Designing a minibinder against a HAD family hydrolase

The target is a HAD family hydrolase from the Terrabacteria group, or possibly one domain of it. Its site consists of helices rich in aromatic side chains, bordered by loops carrying several lysines.

Target sequence: MVKKKYIFWDFNGTILDDLKLCHTILNEMLEDVDRKTVTLEEYLNIFDFPVKNYYAKVYDLDETPFEELSKTFISKYQPRSLNESLHDGVLDAMFYFQSLGIKNVLLSASEQNNLEAQVKHFQIGHYFEAVLGTDNVHGESKIDVAKAYVKAHKINPKDAVMIGDTLHDAEVAQTLGFDVILYTKGHQHKDRLKTYLTIDHFYELSRIIFKKEK

Starting binder, 91 residues: SSSLEKEDRAALKEFFKQYLPDADDEEARVVARLTTESLRKYPKMMREVLAGVKKANKGDLEELRRAAKKYAEEGGFYVKLLLDFVKDPMA

A model of the two together, with the target as the first chain:
Amino acid sequence: MVKKKYIFWDFNGTILDDLKLCHTILNEMLEDVDRKTVTLEEYLNIFDFPVKNYYAKVYDLDETPFEELSKTFISKYQPRSLNESLHDGVLDAMFYFQSLGIKNVLLSASEQNNLEAQVKHFQIGHYFEAVLGTDNVHGESKIDVAKAYVKAHKINPKDAVMIGDTLHDAEVAQTLGFDVILYTKGHQHKDRLKTYLTIDHFYELSRIIFKKEK
Amino acid sequence: SSSLEKEDRAALKEFFKQYLPDADDEEARVVARLTTESLRKYPKMMREVLAGVKKANKGDLEELRRAAKKYAEEGGFYVKLLLDFVKDPMA
């Protein structure tokens, strides 16, 4: 991989260790309507984007509309998410690359104000050159926000790598022309990620990012 | 910093120039400094890990593998980073 100037970081499941919380909330919601709960293994195999398709695997969306499920999840998730921890080694990695002159950019599908509130709560804003959320009001996508940033800063996509935890992050990277590395301890089972470069630990990034092709 | 610490940073800089081939001289120096600062927190760990680094620079990785594995929990990110570099690249 070419030496990078930018690392684009996903937040939920990559920086924020929210897997256990999200699994717990799904099972609470299923129990509330007397539906079969899922194991963590089952959760890792069904989680996907768009999240409507993920809910369709455990709900009948004609009986329980997606909008209702989304609102219920958000109401349970938001207050509890602030009590979760960041993944081990992720802050060390961000500081390490920042110390080497590599720019960290946070890129999330979360609404901008909500993302900024989380960044402030965890006191991690100083690691990032930019904090890029979305405008849910106008249907702005993670891709749209990233394209605007890349254009404004005249970033060559070959100088950038995306770090995420899902196949959706790989789709975002492919569309932007970025390299991608997927973290195996997020929301999708590592067997689903095996066609991409993966890491189990953030200290592995240095070896991969600085490794010369050929 | 002391003369001994300058020698230790030089050994780490030499190591990182081999294992971060796209890193320039200043980048290798920065990583060496960050690694030294991390190791200094536990003197026995620092001595054993740096002895391994010096042998690794001469082509013998065994002592560094053993020391980094021994101290992976206590040494945190930078000791784990060193271990990752000297493990089998396919590991």

All structures and binding effects here are computed, and none was measured in an experiment. Each candidate is made from the best design so far, called the reference, and compared with it. Mutated residues are always the binder's, and the partners they touch are the target's.

1. What happens if we change Asp22 to Tyr, Lys80 to Trp and Ala91 to Arg? Loop residue Asp22 touches the target's Phe210 and forms a salt bridge with Lys212, Lys80 in helix 5 rests on Tyr203, and Ala91 has no lasting partner. Predicted binding is reduced. Tyr22 lies along Phe210, Lys211 and Lys212, while Trp80 still reaches only Tyr203, so the added rings probably fail to repay the lost charge pair.

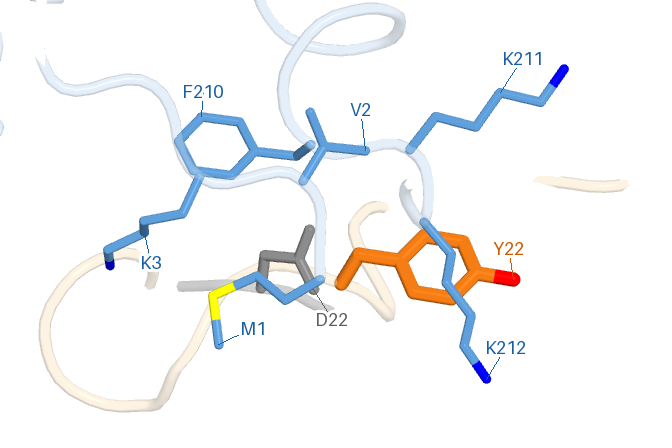
Asp22 to Tyr, with the old side chain gray, the new one orange, and target residues including Phe210 and Lys212 blue. Throughout, dashed lines are the polar contacts of just the one model drawn; the description keeps to bonds found in a majority of the models.

2. How does the binder respond to Glu27 to Asp, Leu34 to Lys and Leu81 to Val? In helix 2, Glu27 pairs with the target's Lys3 and touches Leu100, while Leu34 grazes Phe95 and Ser99. Leu81 in helix 5 sits against Tyr96 and Tyr203. Predicted binding is much weaker. Lys34 meets Phe95 and Val81 keeps both tyrosines, but Asp27 loses the salt bridge, plausibly because it is one carbon shorter.

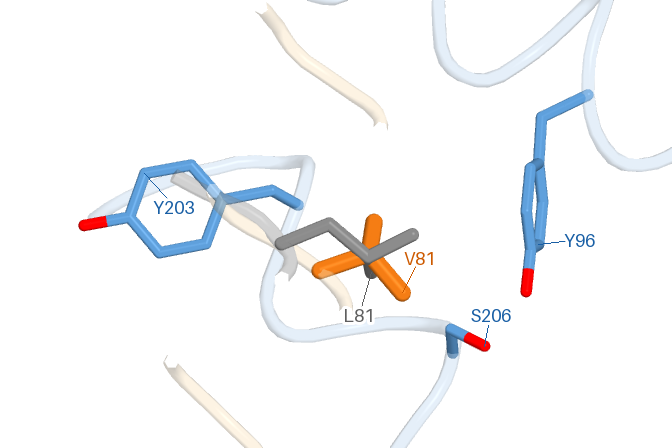
Leu81 to Val beside the target's Tyr96, Tyr203 and Ser206.

3. What about Leu20 to Met, Glu27 to Asp and Phe77 to Ile? Loop residue Leu20 touches the target's Phe210, Glu27 pairs with Lys3, and Phe77 in helix 5 nestles among Asp92, Ala93, Tyr96 and Tyr203. The set is predicted to be highly damaging. The binder docks differently, with Met20 on Ala152, Asp27 paired with Lys151, and Ile77 on Glu129 and His153. Losing the ring may remove an anchor for the original placement.

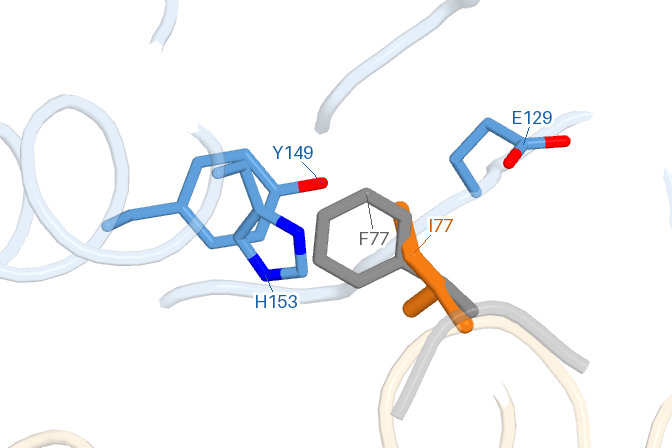
Phe77 to Ile near the target's Glu129, Tyr149 and His153, with the old binder laid onto the new pose.

4. Where do Asp22 to Glu, Leu81 to Met and Phe85 to Ile take us? Asp22 touches the target's Phe210 and Lys212, Leu81 meets Tyr96 and Tyr203, and Phe85 in helix 5 covers Ser206 and Arg207. Predicted binding is improved, and this candidate becomes the reference. Glu22 touches Met1 and Phe210 and makes a backbone hydrogen bond with Lys3, Met81 spans Tyr96 and Ser206, and Ile85 has no steady partner. Longer, flexible side chains may fit better at 22 and 81, though no mutation can be credited alone.

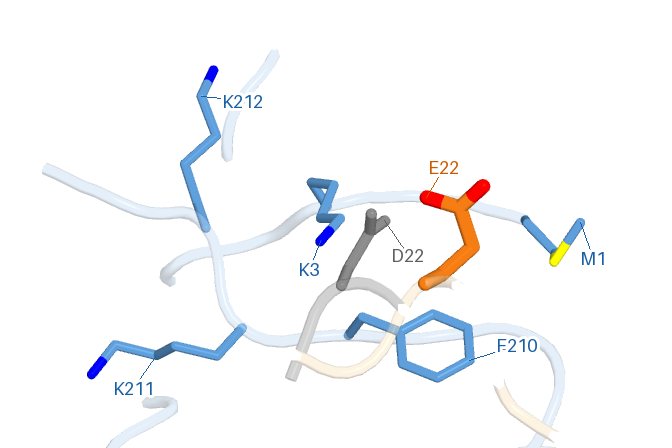
Asp22 to Glu near the target's Met1, Lys3 and Phe210.

5. What follows from Glu27 to Ala, Tyr78 to Lys and Lys80 to Val? Glu27 now touches the target's Leu100 and Phe210 and hydrogen-bonds to the Lys211 backbone. Tyr78 in helix 5 leans on Tyr96, and Lys80 touches Tyr203 and pairs with the target's Asp88. These mutations are computed to be very unfavorable. The binder cannot be placed reliably, so its new contacts are unknown. Removing two polar links and an aromatic contact is probably too much at once.

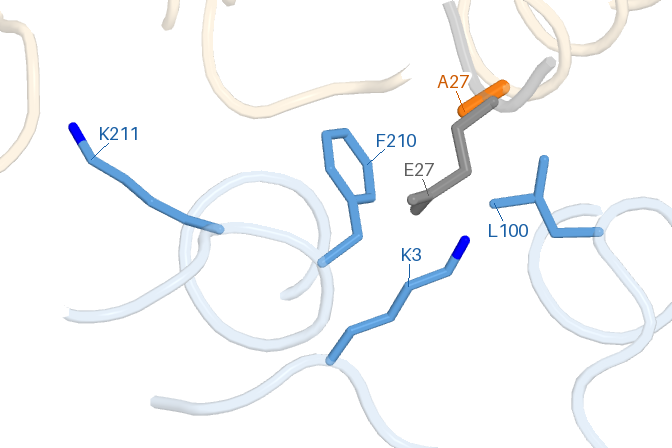
Glu27 to Ala with the target's Lys3, Leu100, Phe210 and Lys211.

6. How do Val31 to Ala, Leu39 to Met and Asp84 to Ser fare? In helix 2, Val31 touches the target's Tyr96 and Leu39 has no regular partner. Asp84 in helix 5 meets Tyr203 and Glu204 and pairs with Arg207. Predicted binding is weaker. Ala31 keeps Tyr96 and Met39 gains nothing, while Ser84 retains only Tyr203, making the lost salt bridge a likely cause.

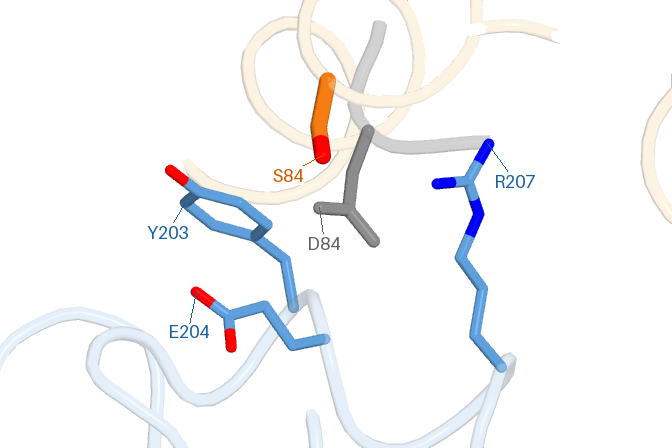
Asp84 to Ser beside the target's Tyr203, Glu204 and Arg207.

7. What would you expect of Val30 to Leu, Tyr78 to Thr and Asp88 to Glu? Val30 in helix 2 rests on the target's Ser99 and Leu100, Tyr78 touches Tyr96, and the binder's loop residue Asp88 pairs with Arg207. The combination is predicted to destabilize the complex greatly. Leu30 keeps only Leu100, and Thr78 and Glu88 lose their partners. Threonine is probably too short to stand in for the ring.

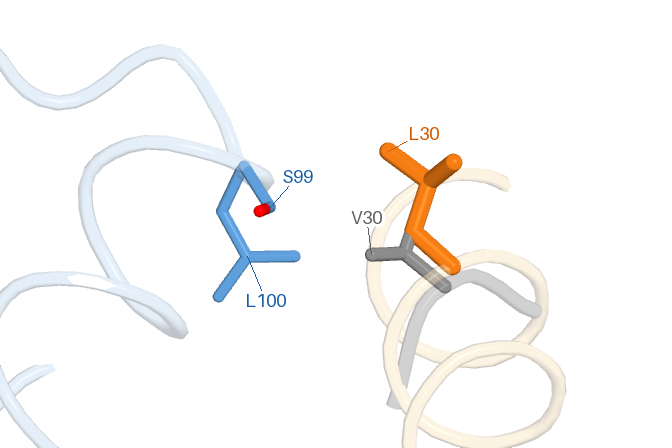
Val30 to Leu next to the target's Ser99 and Leu100.

8. And if we combine Ala23 to Pro, Val30 to Leu and Phe77 to Tyr? Loop residue Ala23 touches the target's Phe210, Val30 meets Ser99 and Leu100, and Phe77 lies among Gly89, Asp92, Ala93, Tyr96 and Tyr203. Predicted binding is sharply reduced. Leu30 keeps both partners, but Pro23 leaves Phe210 and Tyr77 trades Tyr96 for Phe202. Proline may distort the loop, and the added hydroxyl may shift the ring.

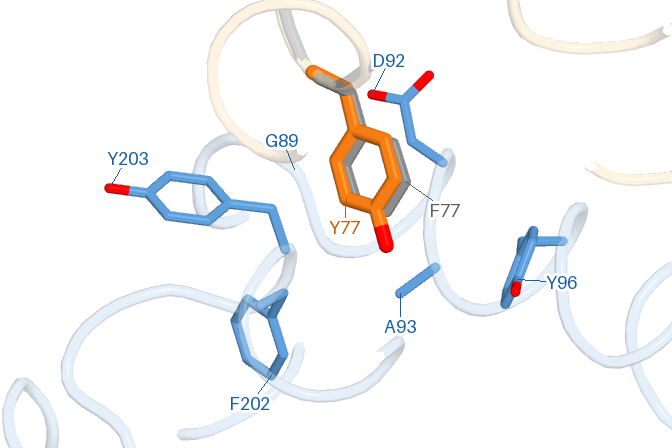
Phe77 to Tyr among the target's Asp92, Ala93, Tyr96, Phe202 and Tyr203.

9. What comes of Glu22 to Arg, Ala23 to Tyr and Phe77 to Leu? Glu22 contacts the target's Met1, Lys3 and Phe210, Ala23 also touches Phe210, and Phe77 fills the hollow by Tyr96 and Tyr203. The result is far weaker predicted binding. Arg22 hydrogen-bonds to the backbone of Met1, Ile209 and Phe210, and Tyr23 to Tyr96, yet Leu77 holds only Asp92 and Tyr203. New hydrogen bonds apparently cannot make up for an underfilled hollow.

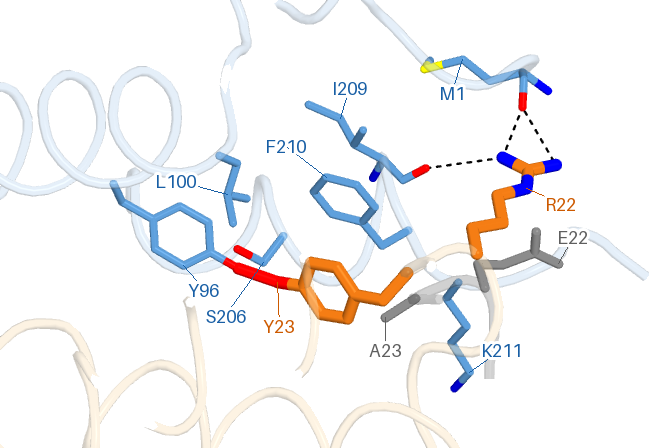
Glu22 to Arg and Ala23 to Tyr near the target's Met1, Tyr96, Ile209 and Phe210.

10. What do Val30 to Asn, Leu34 to Phe and Lys80 to Gln do? Val30 touches the target's Ser99 and Leu100, Leu34 now meets Tyr96 and Ser99, and Lys80 contacts Tyr203 and the target's Asp88. They are predicted to be severely damaging. Asn30 only brushes its partners, Phe34 loses Tyr96, and Gln80 keeps Tyr203 without the salt bridge. Looser nonpolar packing and the missing charge may both contribute.

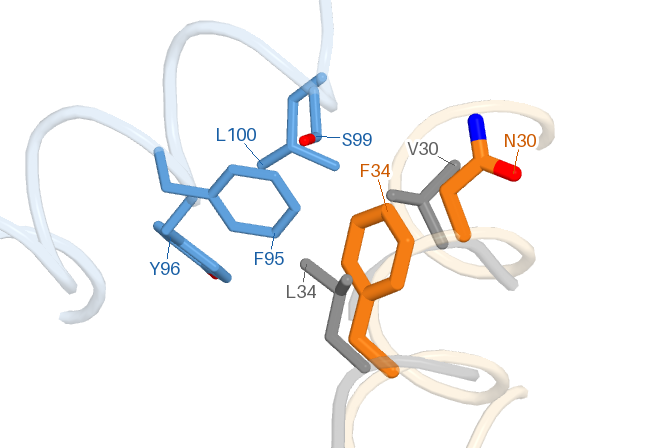
Leu34 to Phe and Val30 to Asn facing the target's Phe95, Tyr96, Ser99 and Leu100.

11. How does a candidate with Glu22 to Asp, Leu50 to Ile and Lys80 to Gln compare? Glu22 contacts the target's Met1, Lys3 and Phe210, Leu50 in helix 3 has no steady partner, and Lys80 pairs with the target's Asp88. It is computed to be unfavorable. Asp22 keeps Phe210, bonding to its backbone, and exchanges Met1 and Lys3 for Lys212. Ile50 gains nothing and Gln80 loses the salt bridge, so the shorter acid or the lost lysine could be responsible.

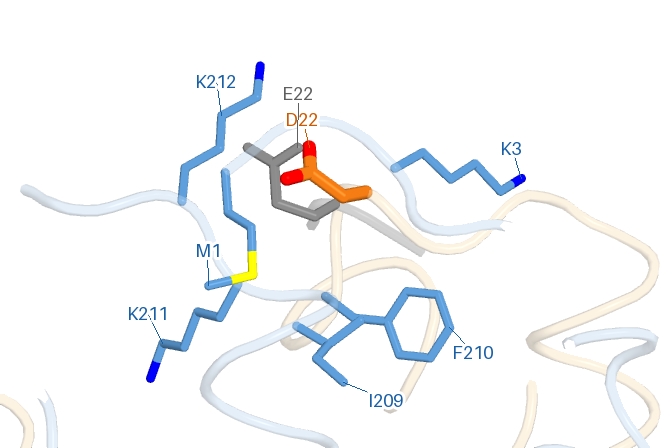
Glu22 to Asp with the target's Met1, Lys3, Phe210 and Lys212.

12. What is the effect of Ala23 to Met, Val31 to Ala and Lys87 to Glu? Ala23 touches the target's Phe210, Val31 touches Tyr96, and Lys87 in helix 5 has no lasting contact. These mutations are predicted to stabilize the complex, and all three enter the reference. Met23 and Ala31 keep the same partners, and Glu87 stays free. The binder's Glu22 now bonds backbone to backbone with Phe210, and its Asp24 pairs with Lys3, but both links also occur in candidates with weaker predicted binding. Methionine may cover Phe210 more fully, although the contacts do not settle the cause.

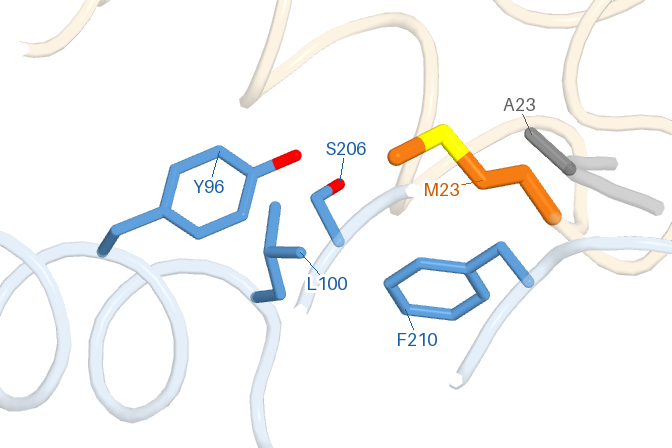
Ala23 to Met near the target's Tyr96, Leu100, Ser206 and Phe210.

13. What if we change Met23 to Phe, Val30 to Asn and Phe77 to Val? Met23 lies on the target's Phe210, Val30 on Ser99 and Leu100, and Phe77 on Asp92, Ala93, Tyr96 and Tyr203. Predicted binding is greatly reduced. Phe23 adds Leu100 and Asn30 hydrogen-bonds to the Ser99 backbone, but Val77 reaches only Asp92. The loss of the ring at 77 probably outweighs those gains.

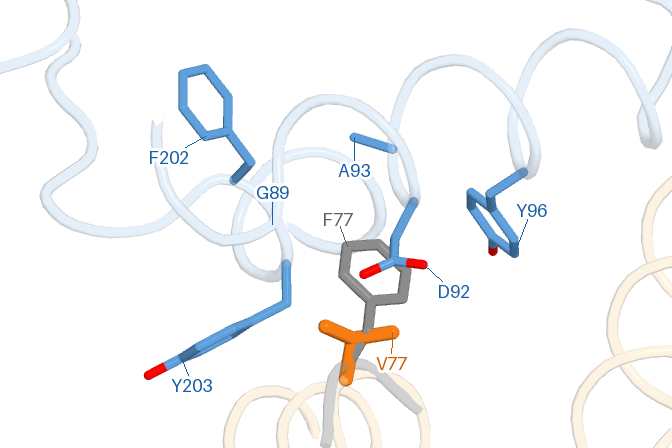
Phe77 to Val among the target's Asp92, Ala93, Tyr96 and Tyr203.

14. How do Leu20 to Ile, Glu22 to Tyr and Tyr78 to Thr play out? Leu20 touches the target's Ser206 and Phe210, Glu22 meets Phe210 and Lys212, and Tyr78 leans on Tyr96. Together they are computed to be strongly unfavorable. Ile20 keeps its partners, Tyr22 adds Lys211 but loses the backbone hydrogen bond, and Thr78 again lets go of Tyr96. Both losses may matter, as may removing an acid beside the target's lysines.

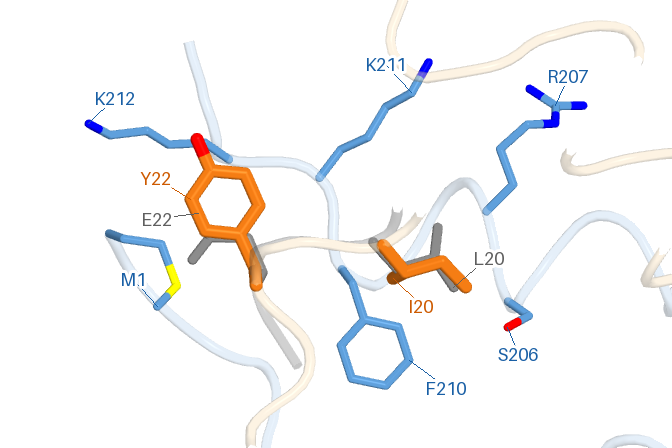
Glu22 to Tyr and Leu20 to Ile beside the target's Ser206, Phe210, Lys211 and Lys212.

15. What should we expect from Leu34 to Arg, Phe77 to Ala and Met81 to Ile? Leu34 touches the target's Phe95 and Tyr96, Phe77 occupies its hollow, and Met81 spans Tyr96 and Ser206. Predicted binding is much weaker. Arg34 keeps only Phe95, Ala77 keeps only Asp92, and Ile81 swaps Ser206 for Tyr203. The binder's Ala31 also leaves Tyr96, so stripping the packing from around that tyrosine is a likely explanation.

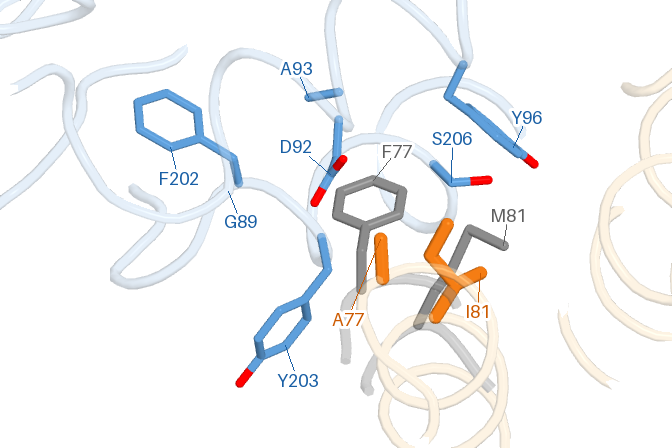
Phe77 to Ala and Met81 to Ile with the target's Asp92, Tyr96, Tyr203 and Ser206.

The best design is candidate 12, whose predicted binding is far stronger than that of the start and whose interface is modelled with confidence. It carries Asp22 to Glu, Ala23 to Met, Val31 to Ala, Leu81 to Met, Phe85 to Ile and Lys87 to Glu.

Final sequence: SSSLEKEDRAALKEFFKQYLPEMDDEEARVAARLTTESLRKYPKMMREVLAGVKKANKGDLEELRRAAKKYAEEGGFYVKMLLDIVEDPMA

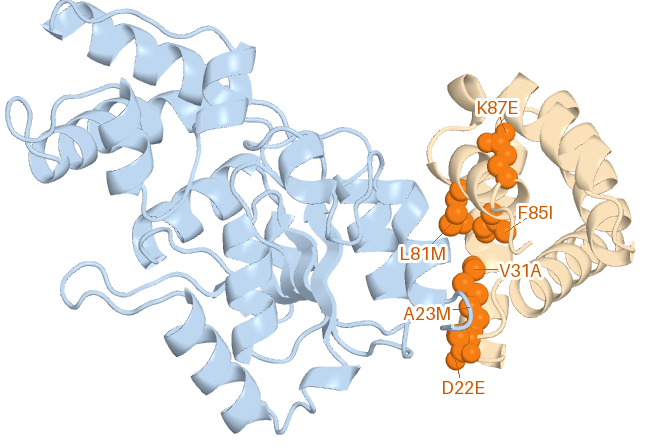
The final complex, with the target pale blue, the binder pale orange, and side chains that differ from the start as orange spheres.

So what does this target want? The mutations come in groups, so each preference is an inference. The predictions favor nonpolar packing around the target's Tyr96, from phenylalanine at binder position 77, an aromatic ring at 78, flexible methionine at 81 and leucine at 34. Alanine suffices at 31, and compact valine at 30 suits the target's Ser99 and Leu100. Against the target's Phe210, they favor a binder loop carrying Leu20, Glu22 and Met23.

At the rim, the predictions favor keeping the binder's Glu27 near the target's Lys3, Asp84 near Arg207, and Lys80 over Tyr203. They disfavor shrinking Phe77 or adding a hydroxyl to it, removing the ring at 78, placing polar side chains at 30 or 34, and giving up salt bridges at the edge of the site.